A phenylalanine stands out from a helix of the target, a tetratricopeptide repeat protein from Gloeocapsopsis, amid a patch rich in lysine and arginine. A 76-residue minibinder lays two helices across this patch. Every structure and binding outcome here is a computer prediction, and none has been measured.

Target sequence: MLNEQAKLAKIVNSLQEIDRCNQTIQLDPSSAIAYYNRAQTYERLGEKAAAIADYNQAIRLNTNYTEAYYNRGLAYVDLGHKKQALQDFRAAAKLFFAKGDIENYQTAKSLCQEIHQLKTLNNDNNSSPIVENMFSATVN

Starting binder: MSPEERAAAIAEELTNETFDLLFETIDLHRAKNASEEIKQEILAAHSQLLEYYANGATIDEAKSLLETVKKIKAKL

Predicted complex (target, then binder):
């Protein structure tokens, strides 16, 4: 089926990108961007745990890696890890402000405020429709 | 709740209040197109807030940072 062929092509392309990232990491284990790119590729494959592990490594190698904080935060939202997501969006907000990236600063700030307000108002596991809409966005 | 747990909760609440004030301070800095010097003070306070979230803070540390952010905002 046409939808199945598109899914296969996406998987093959993602596996090729992982192989390219692996080769870069083997040659230069300190390449934060290679770990970040591999994390993004794992996200496209739905491999949330592997993606987060690679975001962790990218951030360890570059503690100012704004996009890695932001996208790790989104992955934590998808996993329901609100505290970890909040911490990552706070870090991203700082770094967007430092860069003068106002639009992305305001996005990260809004995510912090939405997560924080829902944490204080909703102490059960039930998500509001607003929170679910915010948390349903895919990283890719 | 142990006294240590109570103190940590108070410090966390102070840290949350400080973070909300910091976002207000950033918005005001932007609206007034304020100096790079004040921007660097905001960034230093922001980094300290992130450290407190990661590692914890005492009540005195959290209060001191809140006062620092209030002073930064007062310059705007």
């Amino acid at each position: 089926m046409l939808n199945e062929q598109a899914k296969l092509a996406k998987i093959v392309n993602s596996l090729q990108e992982i192989d390219r990232c692996n080769q870069t990491i083997q040659l230069d284990p300190s390449s934060a961007i290679a770990y970040y790119n591999r994390a993004q590729t794992y996200e496209r494959l739905g491999e949330k745990a592997a993606a987060i592990a690679d975001y962790n490594q990218a951030i360890r190698l570059n503690t100012n890696y704004t996009e890695a904080y932001y996208n790790r935060g989104l992955a934590y939202v998808d996993l329901g890890h609100k505290k970890q997501a909040l911490q990552d969006f706070r870090a991203a907000a700082k770094l967007f402000f430092a860069k003068g990236d106002i639009e992305n600063y305001q996005t990260a700030k809004s995510l912090c405020q939405e997560i924080h307000q829902l944490k204080t108002l909703n102490n059960d596991n039930n998500s509001s429709p607003i929170v679910e809409n915010m948390f349903s966005a895919t990283v890719n | 709740m142990s006294p240590e747990e109570r103190a940590a909760a108070i410090a966390e609440e102070l840290t949350n209040e400080t973070f909300d004030l910091l976002f207000e301070t950033i918005d005001l800095h932007r609206a007034k197109n304020a100096s790079e010097e004040i921007k660097q003070e905001i960034l230093a306070a922001h980094s300290q807030l992130l450290e407190y979230y990661a590692n914890g803070a005492t009540i005195d540390e959290a209060k001191s940072l809140l006062e620092t952010v209030k002073k930064i905002k007062a310059k705007l």

That phenylalanine is target F97, and both binder helices reach it. Each candidate is made from the template, the best design so far. Edited positions always belong to the binder, and the residues they touch belong to the target.

The first candidate changes R to N at position 30, where the arginine rests against target I102. One would expect this variant to bind more tightly than the starting design, and it becomes the template. The asparagine only grazes F97, I102 and Y105, but binder D27 gains a hydrogen bond to Q106 and binder H29 meets F97, while binder K39 loses its bond to the F97 backbone. The benefit may come from neighbours settling differently.

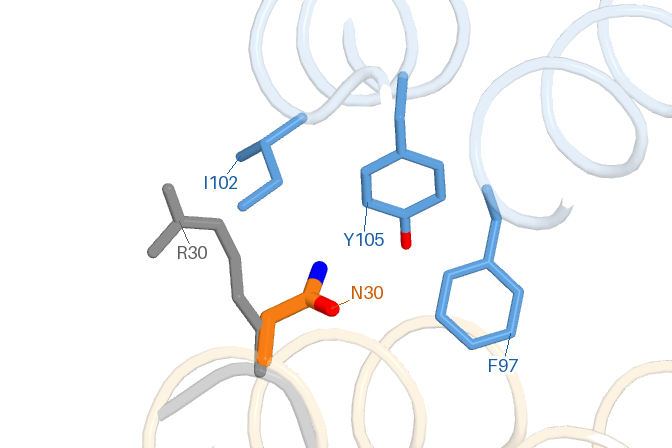
R to N at position 30, with the old side chain gray, the new one orange, and target F97, I102 and Y105 blue. Here and below, any dashes link polar atoms that lie close in one sampled model; the text counts only contacts that most of the models share.

Next comes I to L at position 42, which lies against target F97. With this edit, the predicted interaction persists essentially unaltered, so the template stays. Leucine also reaches F97, suggesting that either greasy shape serves.

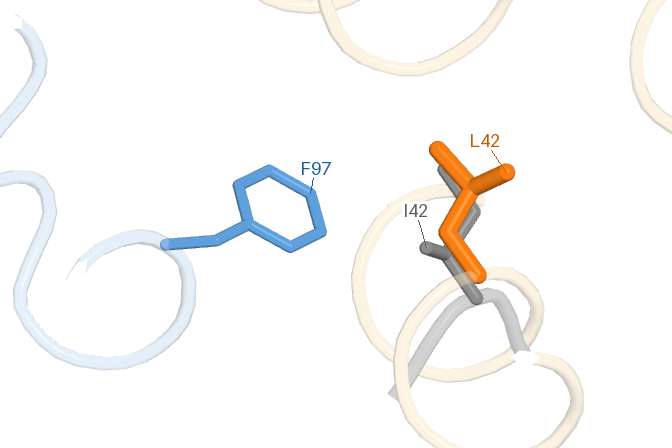
I to L at position 42, beside target F97.

The edit F to I at position 23 replaces a ring nestled among target Y105, K109 and C112. Edited this way, the binder is predicted to bind far less strongly. No reliable bound arrangement emerges; perhaps the shorter, branched side chain cannot fill the ring's space.

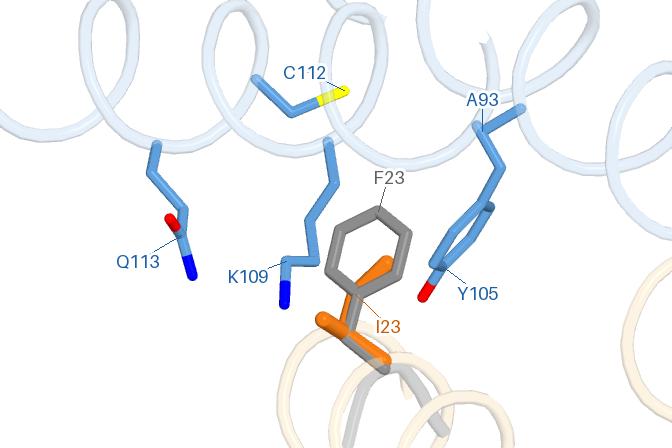
F to I at position 23, overlaid on the template's pose near target Y105, K109 and C112.

Binder L43 touches target K94, F97 and A98. The computed bottom line on L to M at position 43 is binding unaffected. Methionine keeps the same partners, as seems reasonable for a flexible nonpolar chain.

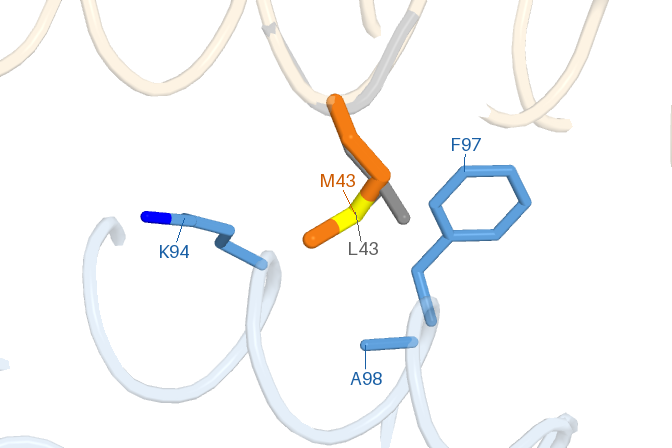
L to M at position 43, with target K94, F97 and A98.

One candidate combines F to Y at position 19, D to K at 27, K to F at 39 and H to Y at 46. In the template, F19 leans on target R90, D27 bonds with Q106 and K109, K39 meets F97 and A98, and H46 touches R90, A93 and K94. Together, the edits greatly loosen predicted binding, leaving no trustworthy pose. Lysine facing K109 could be repulsive, but no single edit can be blamed.

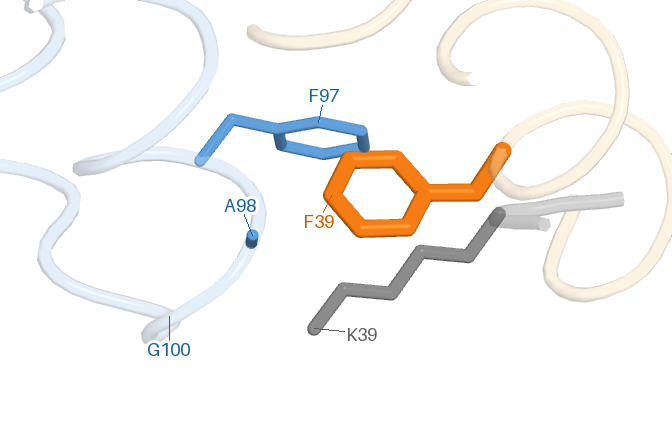
K to F at position 39, overlaid on the template's pose near target F97, A98 and G100.

With F to Q at position 23, an amide replaces the ring beside target Y105, K109 and C112. This variant is predicted to perform far worse than the template, and its placement is uncertain. Since greasy and polar replacements both fail, the ring's size and flatness probably matter.

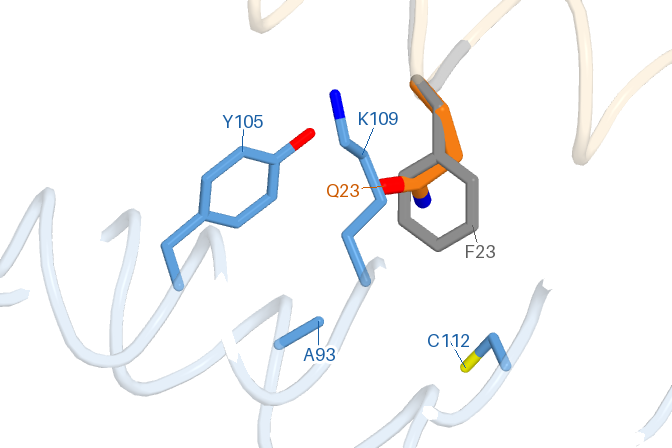
F to Q at position 23, overlaid on the template's pose near target A93, Y105, K109 and C112.

Now H to Y at position 46 comes alone. The histidine hydrogen-bonds to the backbone of target R90 and touches A93 and K94. One would expect tighter binding from this variant, which becomes the template. Tyrosine keeps the backbone bond and lies along R90 and K94. Binder N16 gains a hydrogen bond to R90, while binder Y53 leaves R90 for K83, so the gain may reflect rearrangement around that arginine.

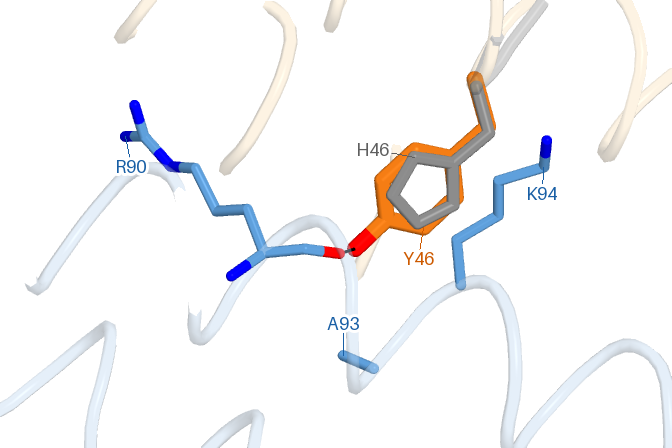
H to Y at position 46, with target R90, A93 and K94.

The following candidate makes N to I at position 30, Y to H at 46, E to D at 51 and Y to W at 53. Beforehand, N30 skims target F97, I102 and Y105, Y46 meets R90 and K94, E51 has no steady partner, and Y53 touches K83 and Q87. Once these edits are introduced, the modelled interaction strengthens, and all are carried forward. I30 settles against the residues asparagine only skimmed, and W53 covers K83, L86 and Q87 while hydrogen-bonding to the K83 backbone. H46 retains the R90 backbone bond, and D51 stays free. Fuller nonpolar packing is a plausible cause, though the credit cannot be divided.

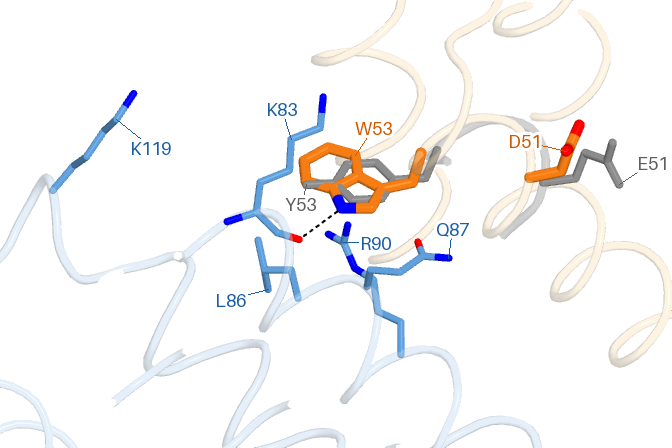
Y to W at position 53 and E to D at 51, with target K83, L86, Q87 and R90.

The edit L to T at position 50 shortens a side chain resting on target R90 and A91. So edited, the binder is expected to bind less strongly. Threonine makes no lasting contact, probably for lack of reach.

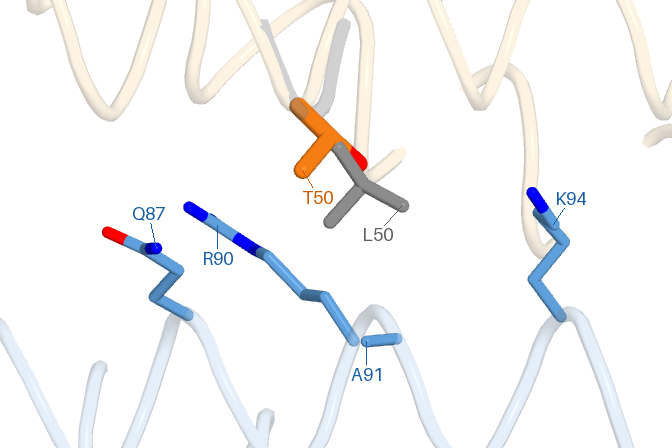
L to T at position 50, with target Q87, R90, A91 and K94.

Binder D27 now hydrogen-bonds to target Y105 and forms a salt bridge with K109. For D to R at position 27, the predicted verdict is much poorer binding. The binder adopts a different pose, with the arginine against target I11. Reversing the charge opposite K109 likely disfavors the original arrangement.

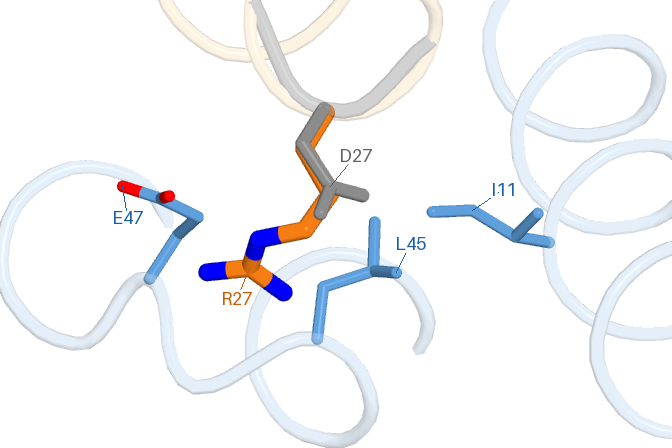
D to R at position 27, with the template overlaid on the candidate's pose near target I11, L45 and E47.

Another candidate joins F to Y at position 19, D to S at 27, K to N at 39 and L to I at 50. The old residues contact, respectively, target R90; Y105 and K109; F97 and A98; and R90 and A91. Built into the template, these edits sharply loosen computed binding. The binder moves to target E4, Q5, L8 and D19. Losing the K109 salt bridge may contribute, but its effect is not isolated.

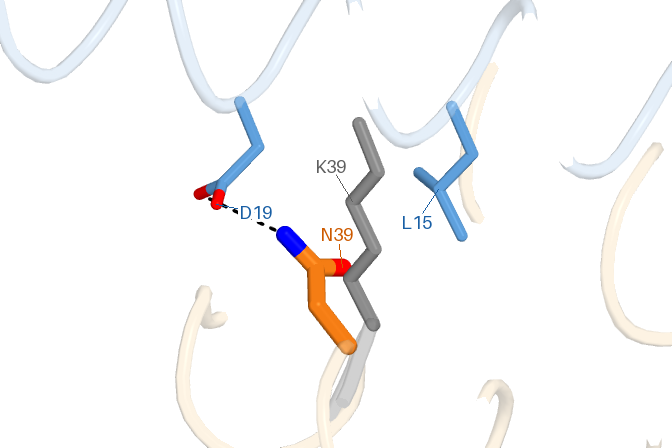
K to N at position 39, with the template overlaid on the candidate's pose near target L15 and D19.

Next are F to Q at position 19, F to M at 23, I to Y at 26 and L to E at 43. Between them, the original residues cover target R90, A93, K94, F97, A98, Y105, K109 and C112. The variant performs far worse than the template in the prediction, with no dependable pose. Disturbing so much nonpolar packing at once is a likely cause.

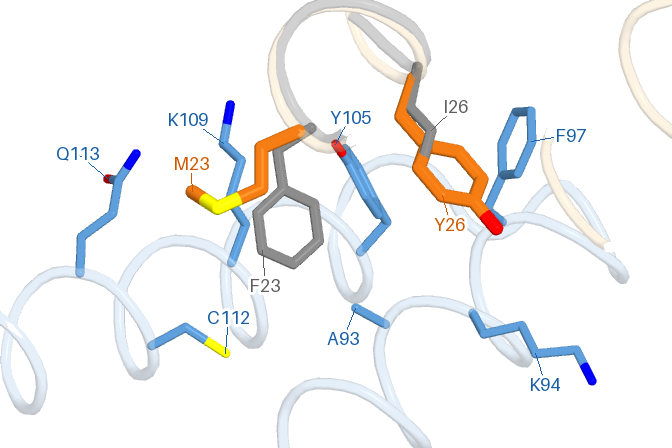
F to M at position 23 and I to Y at 26, overlaid on the template's pose near target F97, Y105 and K109.

A further candidate carries T to S at position 15, N to D at 16, I to R at 30 and L to A at 49. Binder T15 and L49 lack steady target partners, N16 meets R90 and H116, and I30 touches F97, I102 and Y105. One would expect it to bind about as tightly as the template, which stays. D16 forms salt bridges with R90 and K119, while R30 keeps only I102. A gain and a loss may cancel.

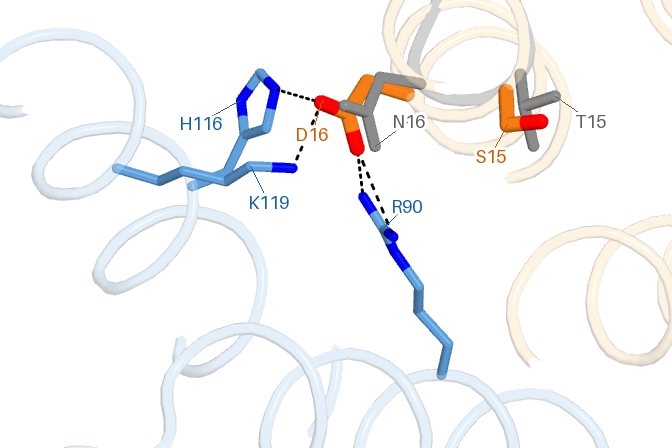
N to D at position 16 and T to S at 15, with target R90, H116 and K119.

The edit L to Y at position 50 puts a ring where leucine meets target R90 and A91. Once it is introduced, the predicted interaction weakens. Tyrosine keeps A91 and hydrogen-bonds to Q87 but leaves R90, and binder W53 loses its bond to the K83 backbone. Taken with threonine, this suggests a space suited to a medium-sized nonpolar residue.

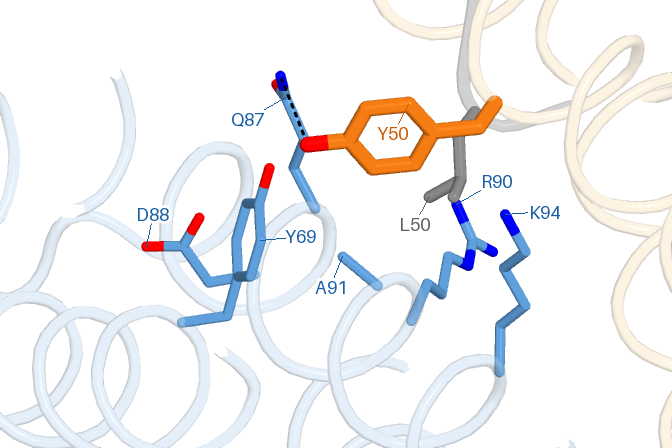
L to Y at position 50, with target Q87, R90 and A91.

Binder A54 just brushes target Q87. Given A to E at position 54, the binder is predicted to bind about as strongly. Glutamate hydrogen-bonds to Q87, but such a bond may merely replace one with water.

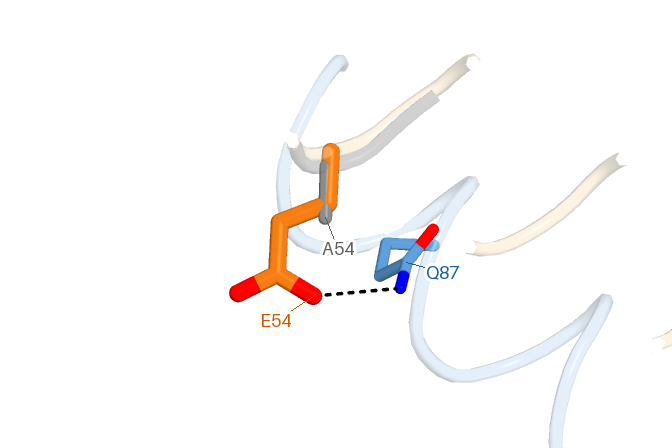
A to E at position 54, beside target Q87.

The edit W to Y at position 53 exchanges the ring spanning target K83, L86 and Q87. The computed result is binding essentially unaffected. Tyrosine keeps K83 and Q87 but gives up L86 and the backbone bond, so those extras appear dispensable here.

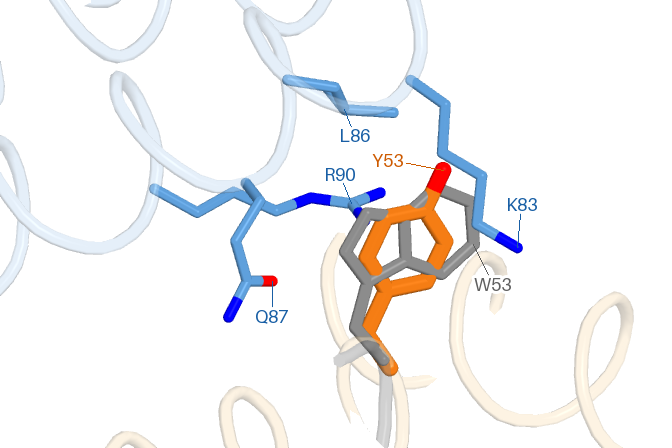
W to Y at position 53, with target K83, L86, Q87 and R90.

Binder S47 hydrogen-bonds to target K94. Engineered into the template, S to D at position 47 preserves predicted binding. Aspartate forms a salt bridge with K94, whose benefit may be offset by the cost of shedding water.

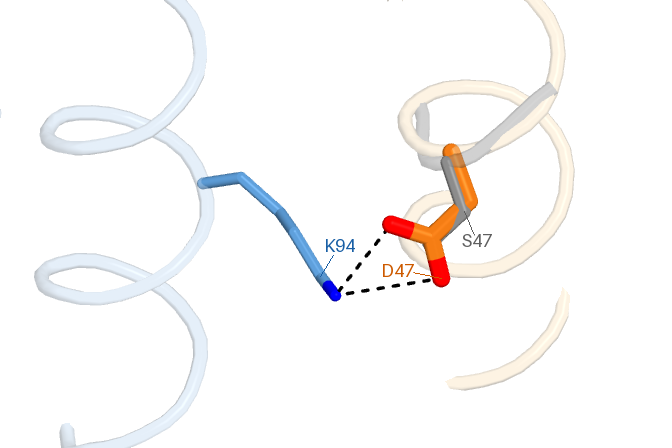
S to D at position 47, beside target K94.

With L to I at position 43, the branch point shifts in a side chain touching target K94, F97 and A98. The variant is expected to perform on par with the template. Isoleucine keeps those partners, as methionine does, suggesting tolerance for similarly sized nonpolar residues.

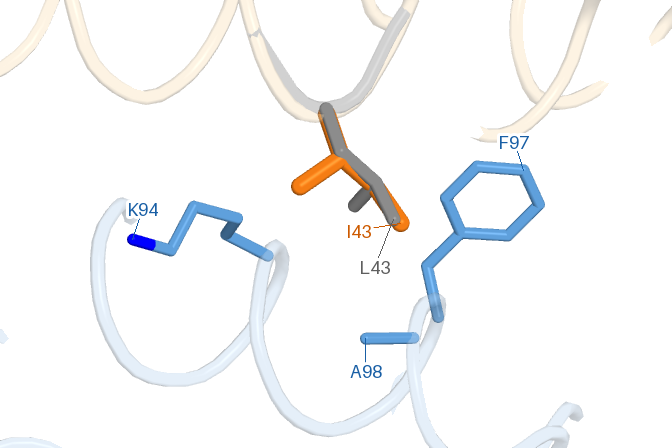
L to I at position 43, with target K94, F97 and A98.

Another combination is F to I at position 19, D to M at 27, S to N at 47 and A to T at 54. Beforehand, F19 rests on target R90, D27 bonds with Y105 and K109, S47 bonds with K94, and A54 grazes Q87. One would expect far weaker binding than the template's. No convincing pose emerges, so contacts cannot explain the result, although every candidate that removes D27 fares similarly.

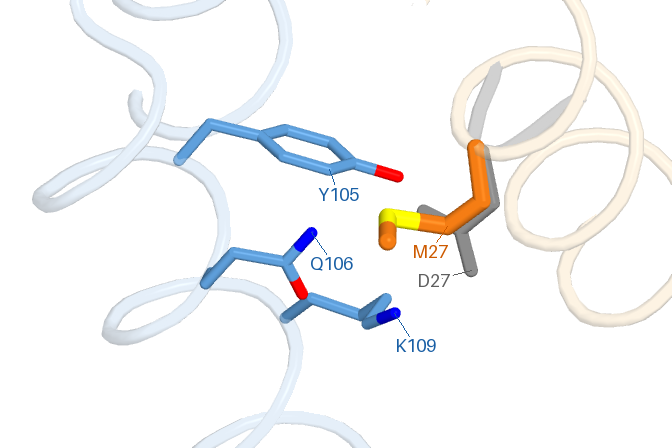
D to M at position 27, overlaid on the template's pose near target Y105, Q106 and K109.

The best design is therefore the eighth candidate, predicted to bind far better than the start. Its net edits are R to I at position 30, E to D at 51 and Y to W at 53.

Final binder: MSPEERAAAIAEELTNETFDLLFETIDLHIAKNASEEIKQEILAAHSQLLDYWANGATIDEAKSLLETVKKIKAKL

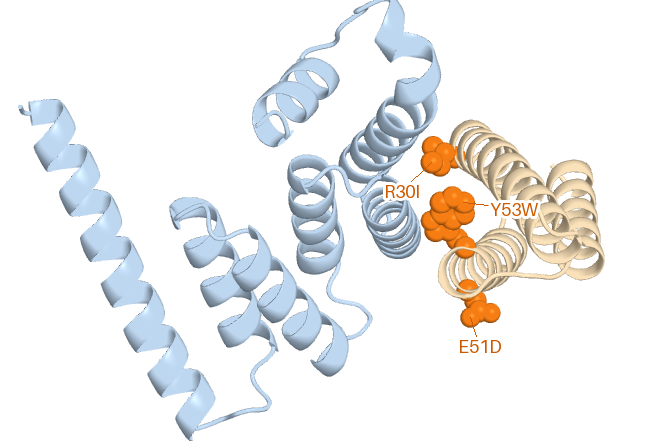
The final complex, with the target pale blue, the binder pale orange, and side chains that differ from the start as orange spheres.

On the binder's first helix, the predictions most clearly favor phenylalanine at 23, against target Y105, K109 and C112, and aspartate at 27, paired with K109. In the best design, isoleucines at 26 and 30 cover F97 and Y105, while N16 and F19 meet R90. Binder F19 and I26 are edited only in combinations, so their individual importance remains uncertain.

On the second helix, the predictions favor medium nonpolar side chains at 42 and 43 around target F97, and leucine at 50 against R90 and A91. Histidine or tyrosine at 46 can bond to the R90 backbone, and tryptophan or tyrosine at 53 can cover K83 and Q87. Added acids at 47 or 54 bring no clear predicted gain. The things to avoid are losing the ring at 23, placing a positive charge at 27, and putting a small polar residue or a bulky ring at 50.